# Pairing a nanobody loop with a strand of a CGGC domain

An exposed β-strand poses a chemical problem for a binder. Its backbone can already hydrogen-bond to water, so a partner must replace those bonds while fitting its side chains among the charged and nonpolar groups on either side. Here the strand belongs to an archaeal CGGC domain-containing protein, and the binder is a nanobody. All structures are computed, and every change in binding is a prediction rather than a measurement.

Target: MVSVSRPVPYDRIVKELNGSEQVAIVACNSCANYCQTGGRRAMSSMRTSLISDGFNVVSSHIVTKACILSDLRGVDLPDGVDTVLMMACVSGCRAARRLFQGKKVLSTNVTLGIGYYDSSRKGSVLVSPYPGYQDEVGKAFPGIREDGSPASRCDR

Starting nanobody: QVQLAETGGGLVQPGGARTLSCAASESGSSLTTEGWYRQAPGKPRELVAEIKSKKKTKYGDSLKGRFTISRDNAANTVNLQMNNLAPEDTALYYCNAMNSRSRNEKFYWGQGTQVTVSS

Structure prediction before any mutation:
């Protein structure tokens, strides 16, 4: 049983950044990794996009489960980090707000509910939706774009 | 805290050559990736070249074999040899380095050195 999430569009993430702040990226390597909204590859893609757009990325971190405080305590944030981008589910983001008090903590993901990983679809299938996501039940995440292609640069 | 200092920028004639150098502070011996980025006005910042583990090189798609990255371990510098420069190579060139320790990656940036290729 895993949390099921999809990415917030990149353009909306960067609108929350002022361009002068020191940014750290923290990515969950569990539920969000199964949805490709976390994990090392998604984290590297986010970092590359932010660097390309001139943002001051000063660190990136992989945690096994961002919702487990002991795992999250292993994050070695540099002094002076202003903003933490959490590539995690809502539980991981709430844990980060508790742990990284005094910093701006932004989620890069929308959490849709609870489901299971399906290796044949290489994604997590939504089973128990949060309010507002009933129409997403049975879909796999990451999903295939309507034209069958990977997400655009803004969604990478 | 690692500090990076770039040198070697300036004005260059088209077809000319230039070597940029990046010196790391004493704490830079733990760096796992070192490299160069550039940013022209109004353009995104792009990778020029990087060295991983002090020996594995990688170049950005825009190079075309004109640029070479190397490391001088005795001087603790990372050098970018740029040959056959053209006006499109005009940019602010940044030294970049990473300290990767298991699940934690820290990044360091120099202030940048300007290379201008005049027509």
């Amino acid at each position: 049983m895993v949390s099921v999430s999809r990415p917030v569009p990149y353009d909306r993430i960067v609108k929350e950044l002022n361009g002068s702040e020191q940014v750290a990226i923290v990515a969950c390597n569990s539920c969000a990794n199964y949805c490709q909204t976390g994990g090392r590859r998604a984290m590297s893609s986010m970092r590359t996009s932010l660097i390309s757009d001139g943002f001051n990325v000063v660190s990136s971190h992989i945690v096994t489960k961002a919702c487990i405080l002991s795992d999250l305590r292993g994050v070695d944030l540099p002094d002076g980090v202003d903003t933490v981008l959490m590539m995690a589910c809502v539980s991981g983001c709430r844990a980060a707000r508790r742990l990284f008090q005094g910093k701006k903590v932004l989620s890069t993901n929308v959490t849709l509910g609870i489901g299971y990983y399906d290796s044949s679809r290489k994604g997590s299938v939504l089973v128990s939706p949060y309010p507002g996501y009933q129409d997403e039940v049975g879909k796999a995440f990451p999903g295939i774009r309507e034209d069958g292609s990977p997400a655009s640069r803004c969604d990478r | 805290q690692v500090q990076l200092a770039e040198t070697g920028g300036g004005l260059v004639q088209p077809g000319g050559a230039r070597t940029l150098s990046c010196a790391a502070s004493e704490s830079g011996s733990s760096l796992t990736t070192e490299g160069w980025y550039r940013q022209a006005p109004g353009k995104p910042r792009e990778l020029v070249a990087e060295i991983k583990s002090k020996k594995k090189t990688k170049y950005g798609d825009s190079l075309k074999g004109r640029f070479t990255i190397s490391r001088d371990n005795a001087a603790n510098t990372v050098n970018l040899q740029m040959n056959n420069l053209a006006p499109e190579d005009t940019a602010l060139y940044y030294c970049n380095a990473m300290n990767s320790r298991s699940r934690n990656e820290k990044f360091y940036w120099g202030q940048g050195t300007q290379v201008t290729v005049s027509s």

Numbering is sequential along each chain, without an antibody scheme. The binder's CDR3 runs beside the target's strand, with backbone hydrogen bonds from R103 to I62, E105 to S60 and F107 to V58. The target's R40 and R47 lie on one side, and its H61, D76 and P78 on the other. The binder's framework residues Y37, P44, R45 and W109 rest on a target helix at I51 and S52.

Each design is built from, and compared with, the best one so far, called the template. Changes always refer to the binder.

## CDR3 along the target strand

The first design changes N to T at position 104, K to I at position 106 and F to N at position 107, which appears to impair predicted binding severely. T104 loses the hydrogen bonds to the target's H61 and D76, and I106 cannot keep the salt bridge to D76. N107 retains the backbone bond to V58 but covers much less surface than the ring did. The binder's E105 also lets go of R40.

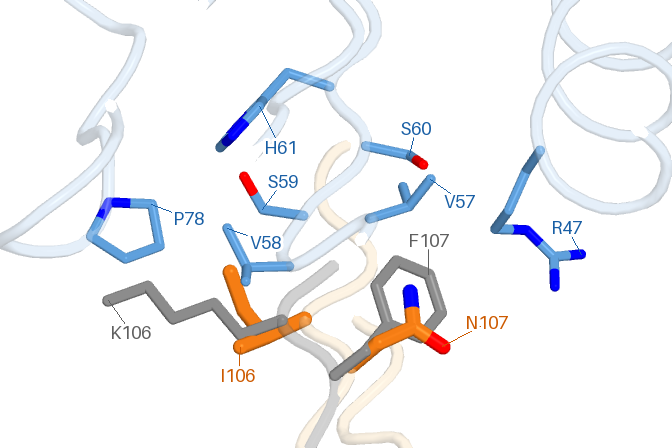
F to N at position 107 and K to I at position 106 near target R47, V58 and P78, with old side chains gray, new ones orange and target residues blue. These views use one predicted model apiece and draw its polar contacts as dashes; some don't hold up in repeat predictions, and the text doesn't count them.

With R to L at position 103, N to F at position 104 and F to L at position 107, the binder likely ranks far below the template. The model cannot place it reliably. Two polar side chains become hydrophobic, and F104 could not reproduce the asparagine's side-chain hydrogen bonding, which may be part of the cost.

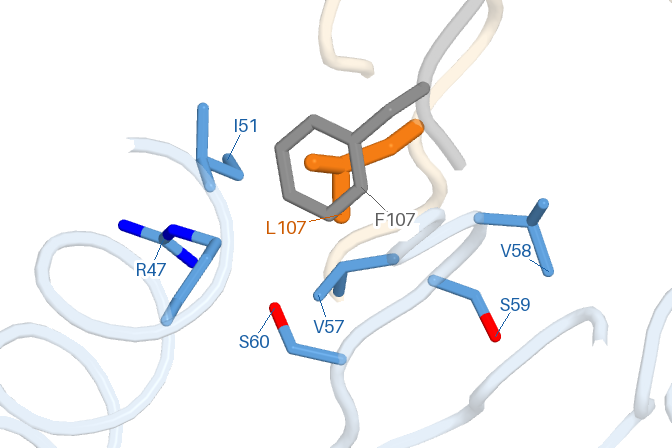
F to L at position 107, beside target R47, I51 and V57 to S60.

Changing R to K at position 103, N to G at position 104 and E to D at position 105 is expected to lower affinity. K103 trades the backbone pairing with the target's I62 for a bond to H61, and G104 only grazes the strand. The shorter D105 keeps the salt bridge to R47 but not to R40. Preserving charge does not guarantee the same reach.

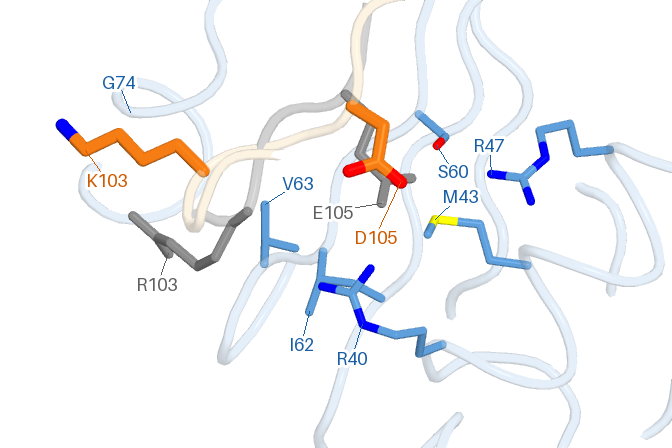
E to D at position 105 and R to K at position 103, with target R40, R47, S60 and I62.

## Side chains near the target's arginines

In terms of predicted binding, R to Y at position 103 with E to K at position 105 makes the binder far inferior to the template. No dependable complex emerges. E105 paired with the target's R40 and R47, so a lysine here plausibly turns attraction into repulsion, although the tyrosine may also contribute.

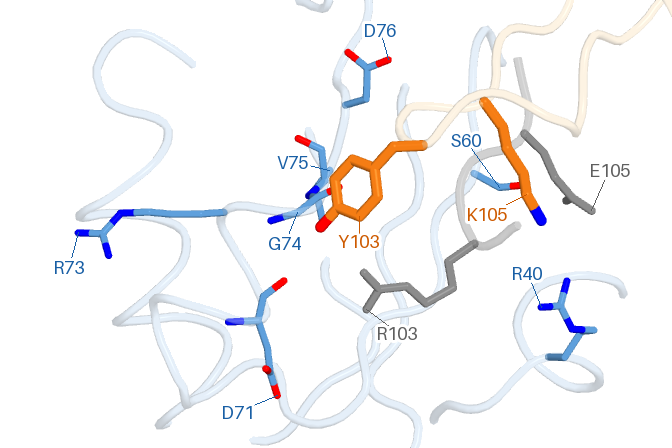
E to K at position 105 and R to Y at position 103, laid onto the template's pose, with target R40, S60 and D76.

Changing R to G at position 103 and F to Y at position 107 appears to improve predicted binding. G103 gives up packing against the target's I62 but keeps the backbone bond, which needs no side chain. Y107 preserves the ring's contacts, extends them to V57, and adds hydrogen bonds to R47 and S60. A ring with a hydroxyl seems well suited to this partly polar surface, though the glycine may share the credit. This design becomes the template.

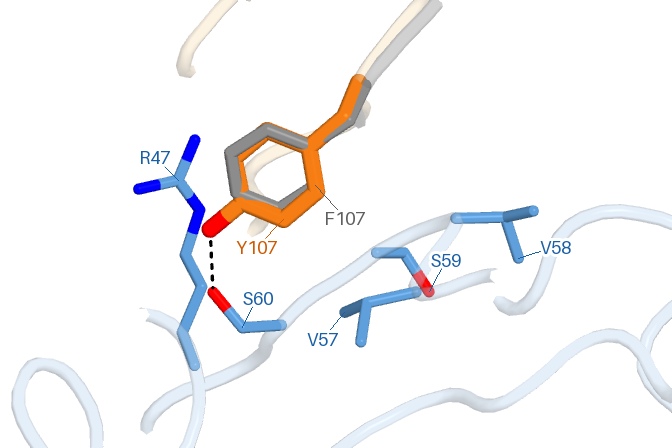
F to Y at position 107, beside target R47 and V57 to S60.

With N to D at position 96, E to P at position 105 and Y to W at position 107, all in CDR3, the binder likely ranks far below the new template. It moves to another site, where D96 pairs with the target's R12 and K15, and both P105 and W107 contact V8. Proline has no backbone NH to donate, so it may break the strand pairing at S60.

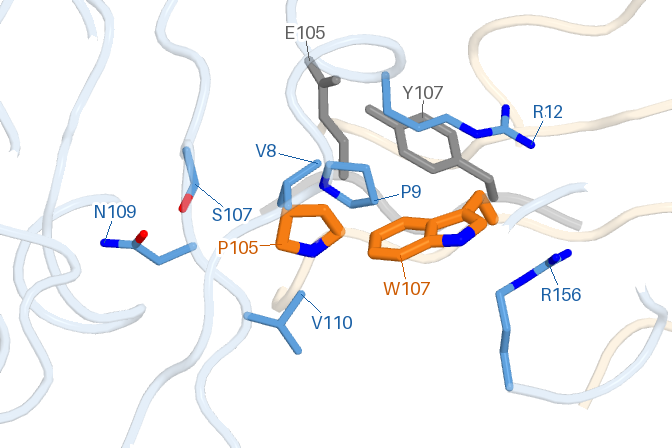
Y to W at position 107 and E to P at position 105, with the old binder laid onto the new pose near target V8, P9 and R12.

Changing N to S at position 104, E to D at position 105 and Y to H at position 107 is expected to lower affinity sharply. S104 still bonds to the target's H61 but no longer reaches the backbone of G74 and D76. H107 lacks the tyrosine's hydrogen bonds to R47 and S60. D105 forms a salt bridge to R40, which evidently does not compensate.

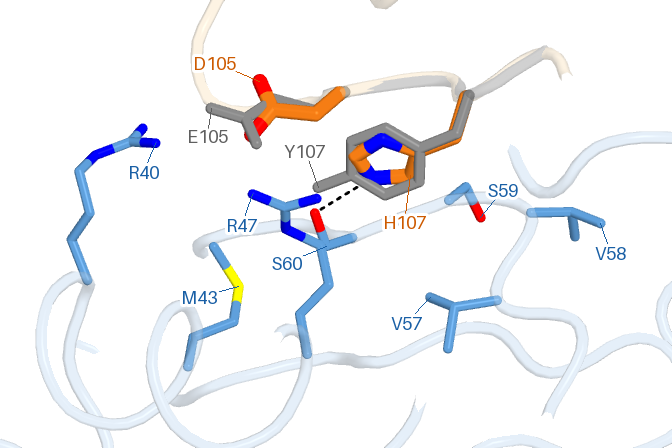
Y to H at position 107 and E to D at position 105, with target R40, R47 and S60.

For binding the target, K to P at position 106 with Y to N at position 107 is predicted to leave the binder far inferior. Its placement becomes uncertain. The changes remove both the lysine that paired with the target's D76 and the ring that covered V57 to S60, and proline may also distort the binder's strand.

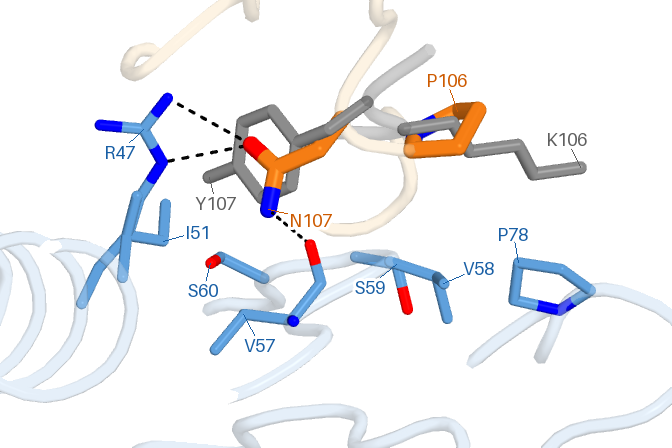
Y to N at position 107 and K to P at position 106, near target R47, V58 and P78.

## The CDR3 strand and its surroundings

Changing E to R at position 105 and Y to F at position 107 appears to impair predicted binding greatly. The model settles on no clear arrangement. Phenylalanine sat against the strand in the starting design, so suspicion falls mainly on R105, again a positive charge near the target's arginines. The missing hydroxyl may add to the loss.

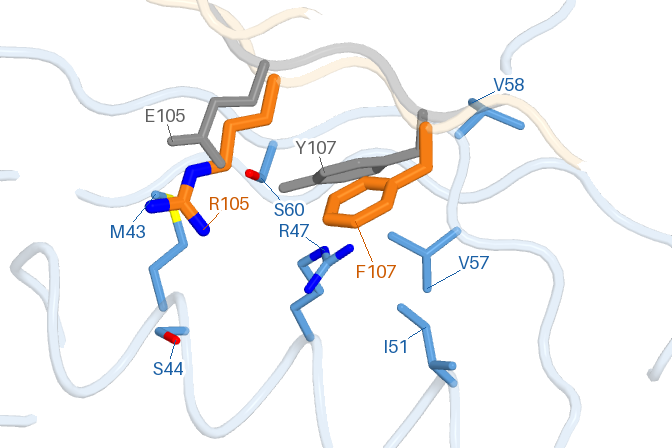
Y to F at position 107 and E to R at position 105, laid onto the template's pose near target M43, R47 and S60.

With E to M at position 34 in CDR1, plus M to E at position 98 and S to G at position 102 in CDR3, the binder likely ranks above the template. None of these positions holds a lasting contact with the target before or after. The binder's E105 merely exchanges a hydrogen bond to S60 for packing, so the contacts do not explain the gain. All three changes pass into the template.

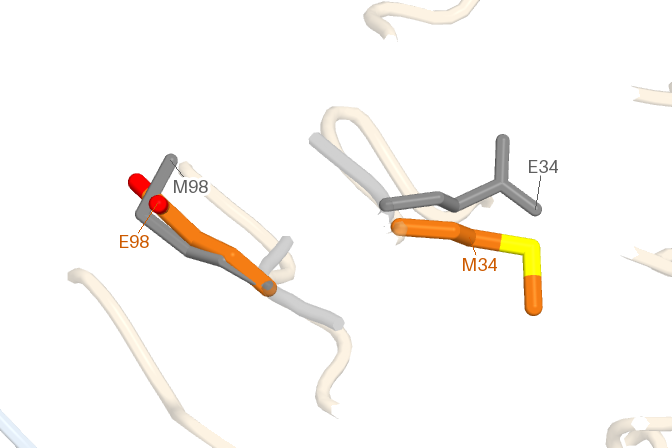
M to E at position 98 and E to M at position 34, with no target residue close enough to draw.

Changing N to Y at position 96, N to I at position 104 and Y to K at position 107 is expected to lower affinity steeply. No reliable binding mode is found. Isoleucine cannot supply the asparagine's polar contacts around the target's H61, and lysine would put a positive charge beside R47. Either could unsettle the loop.

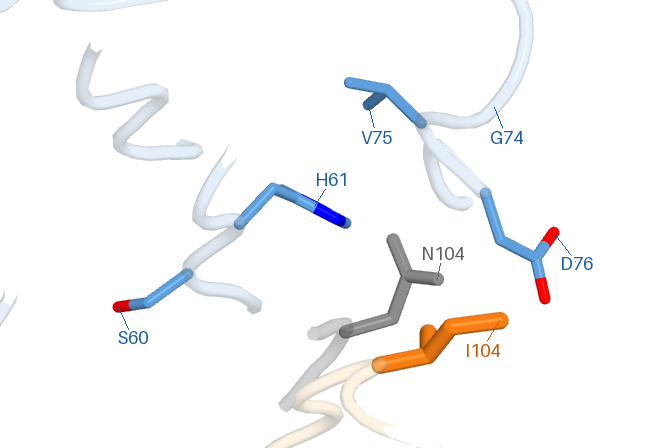
N to I at position 104, laid onto the template's pose near target H61, G74 and D76.

In terms of modelled binding, N to Y at position 104, K to Q at position 106 and Y to L at position 107 make the binder far inferior. Y104 rests on the target's H61 without hydrogen-bonding, Q106 touches P78 but loses the salt bridge to D76, and L107 keeps the backbone bond with less packing. The binder's E98 and E105 both gain salt bridges to R47, so added charge pairs alone do not rescue a design.

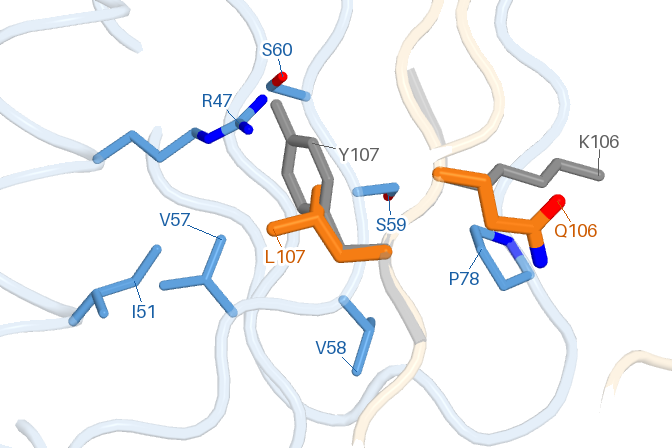
Y to L at position 107 and K to Q at position 106, with target R47, V58 and P78.

Changing N to D at position 96, N to G at position 104 and Y to M at position 107 appears to weaken predicted binding drastically. The binder cannot be positioned with confidence. An acid near the target's R47 might seem favorable, but N96 only brushed that residue, and the design gives up both the amide at 104 and the ring at 107.

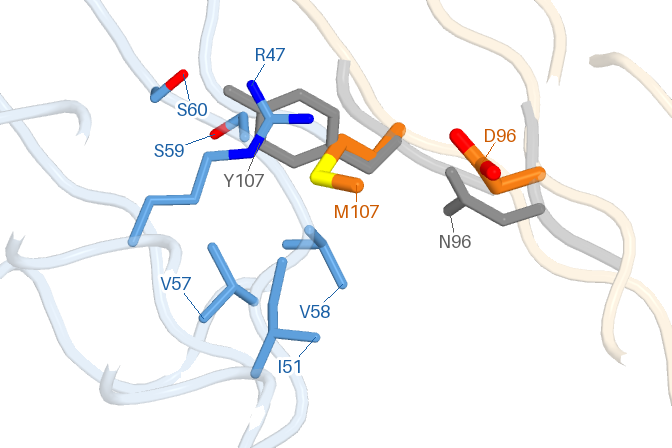
Y to M at position 107 and N to D at position 96, near target R47, I51 and V58.

## Both faces of the paired strands

With N to A at position 96, G to V at position 103 and Y to K at position 107, the binder likely ranks far below the template. Its location on the target is unresolved. N96 contributed little contact and G103 only its backbone, so replacing the ring with a cation beside the target's R47 is the most plausible cause.

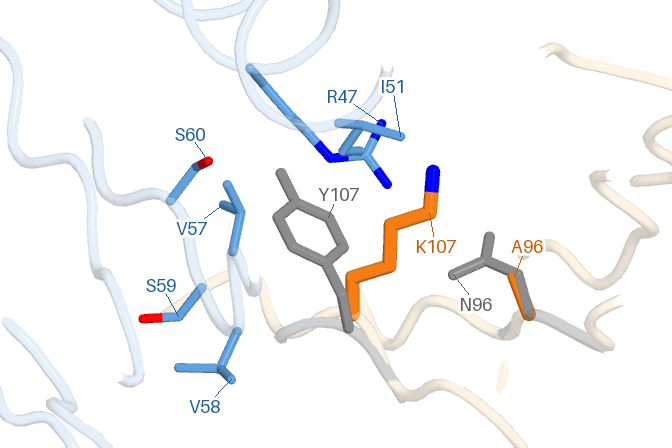
Y to K at position 107 and N to A at position 96, laid onto the template's pose near target R47 and V57 to S60.

Changing K to T at position 52 in CDR2, with N to R at position 99 and K to Y at position 106 in CDR3, is expected to raise affinity. Binder positions 52 and 99 make no persistent contact either way. Y106 gives up the salt bridge to the target's D76, but bonds to its backbone and lies against S59, H61 and P78. The binder's E98 also gains a salt bridge to R47. The ring's broader fit may outweigh the lost charge pair, although no design isolates it. This becomes the template.

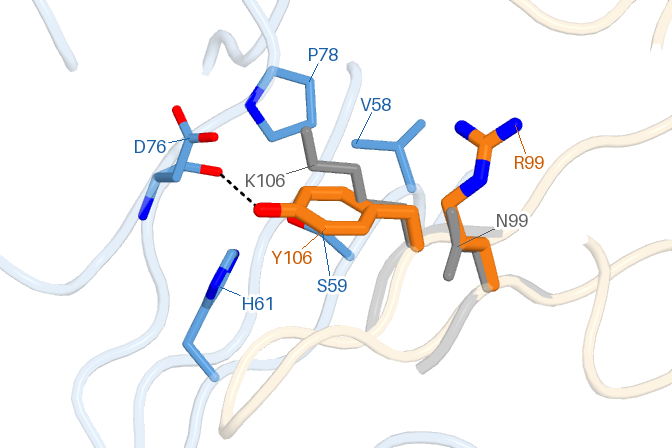
K to Y at position 106 and N to R at position 99, with target S59, H61, D76 and P78.

As a partner for the target, a binder with Y to L at position 106 and Y to E at position 107 is predicted to be far inferior. No trustworthy structure of the pair results. Both rings and their hydroxyls are gone, and any attraction between E107 and the target's R47 seems insufficient to replace them.

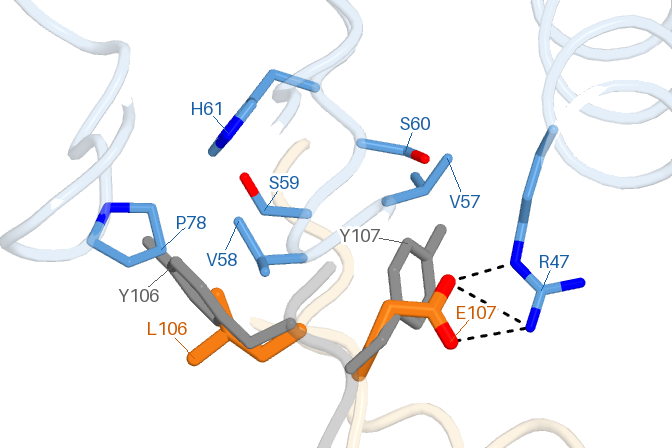
Y to E at position 107 and Y to L at position 106, near target R47, S59, H61 and P78.

Changing E to Q at position 98, G to L at position 103 and N to K at position 104 appears to impair predicted binding. Neutral Q98 loses the salt bridge to the target's R47. L103 keeps its backbone bond and adds packing on I62, while K104 pairs with D76 but abandons H61. The losses at R47 and H61 presumably outweigh the new contacts.

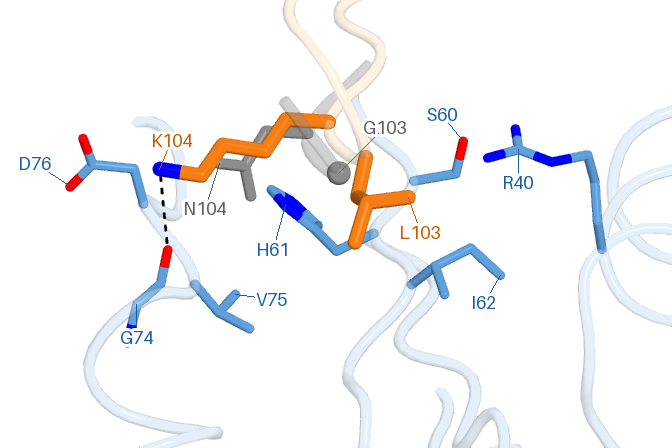
N to K at position 104 and G to L at position 103, with target H61, I62, G74 and D76.

With N to S at position 104, Y to Q at position 106 and Y to W at position 107, the binder likely ranks far below the template. S104 holds the target's H61 but misses G74 and D76, and Q106 retains only P78. W107, though larger, loses packing on V57 and V58 and the hydrogen bond to S60. The salt bridge to R47 shifts from the binder's E98 to E105.

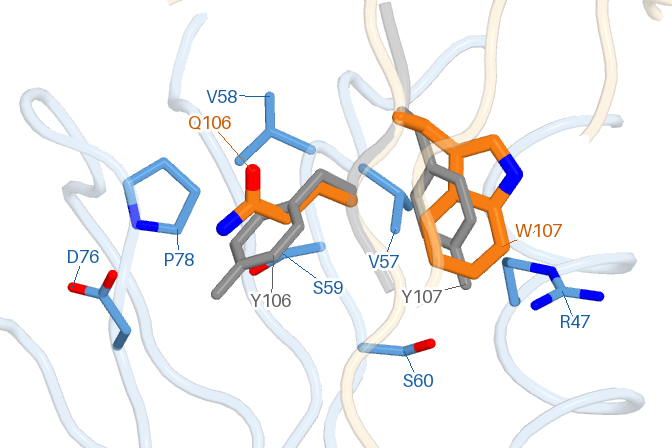
Y to W at position 107 and Y to Q at position 106, with target R47, V57 to S60 and P78.

## What the site asks of a binder

The best design is the template carrying M34, T52, E98, R99, G102, G103, Y106 and Y107. It is predicted to bind far better than the starting nanobody, and its interface is modelled with confidence.

Final nanobody: QVQLAETGGGLVQPGGARTLSCAASESGSSLTTMGWYRQAPGKPRELVAEITSKKKTKYGDSLKGRFTISRDNAANTVNLQMNNLAPEDTALYYCNAERSRGGNEYYYWGQGTQVTVSS

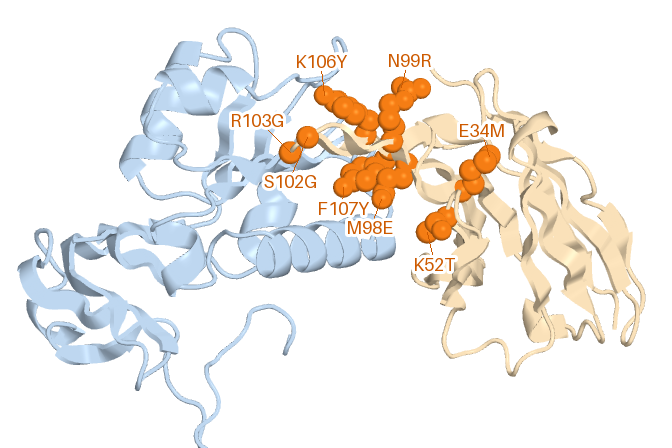
The whole final complex, with the target pale blue, the binder pale orange and side chains that differ from the start as orange spheres.

The predictions favor a CDR3 whose backbone at positions 103, 105 and 107 pairs with the target's I62, S60 and V58, while the framework covers I51 and S52. They favor tyrosine at 107, packing between R47 and the strand and bonding to S60, and tyrosine at 106, covering S59, H61 and P78. At 104 they favor asparagine, which links H61 to the backbone of G74 and D76. Glycine suffices at 103, and glutamates at 98 and 105 suit the side bearing the arginines.

The predictions disfavor proline within the paired strand, positive charge at 105 or 107, and giving up the ring at 107 or the amide at 104, even when new salt bridges appear. Because every design combines several changes, these preferences are inferred from recurring patterns and are not established for any single residue.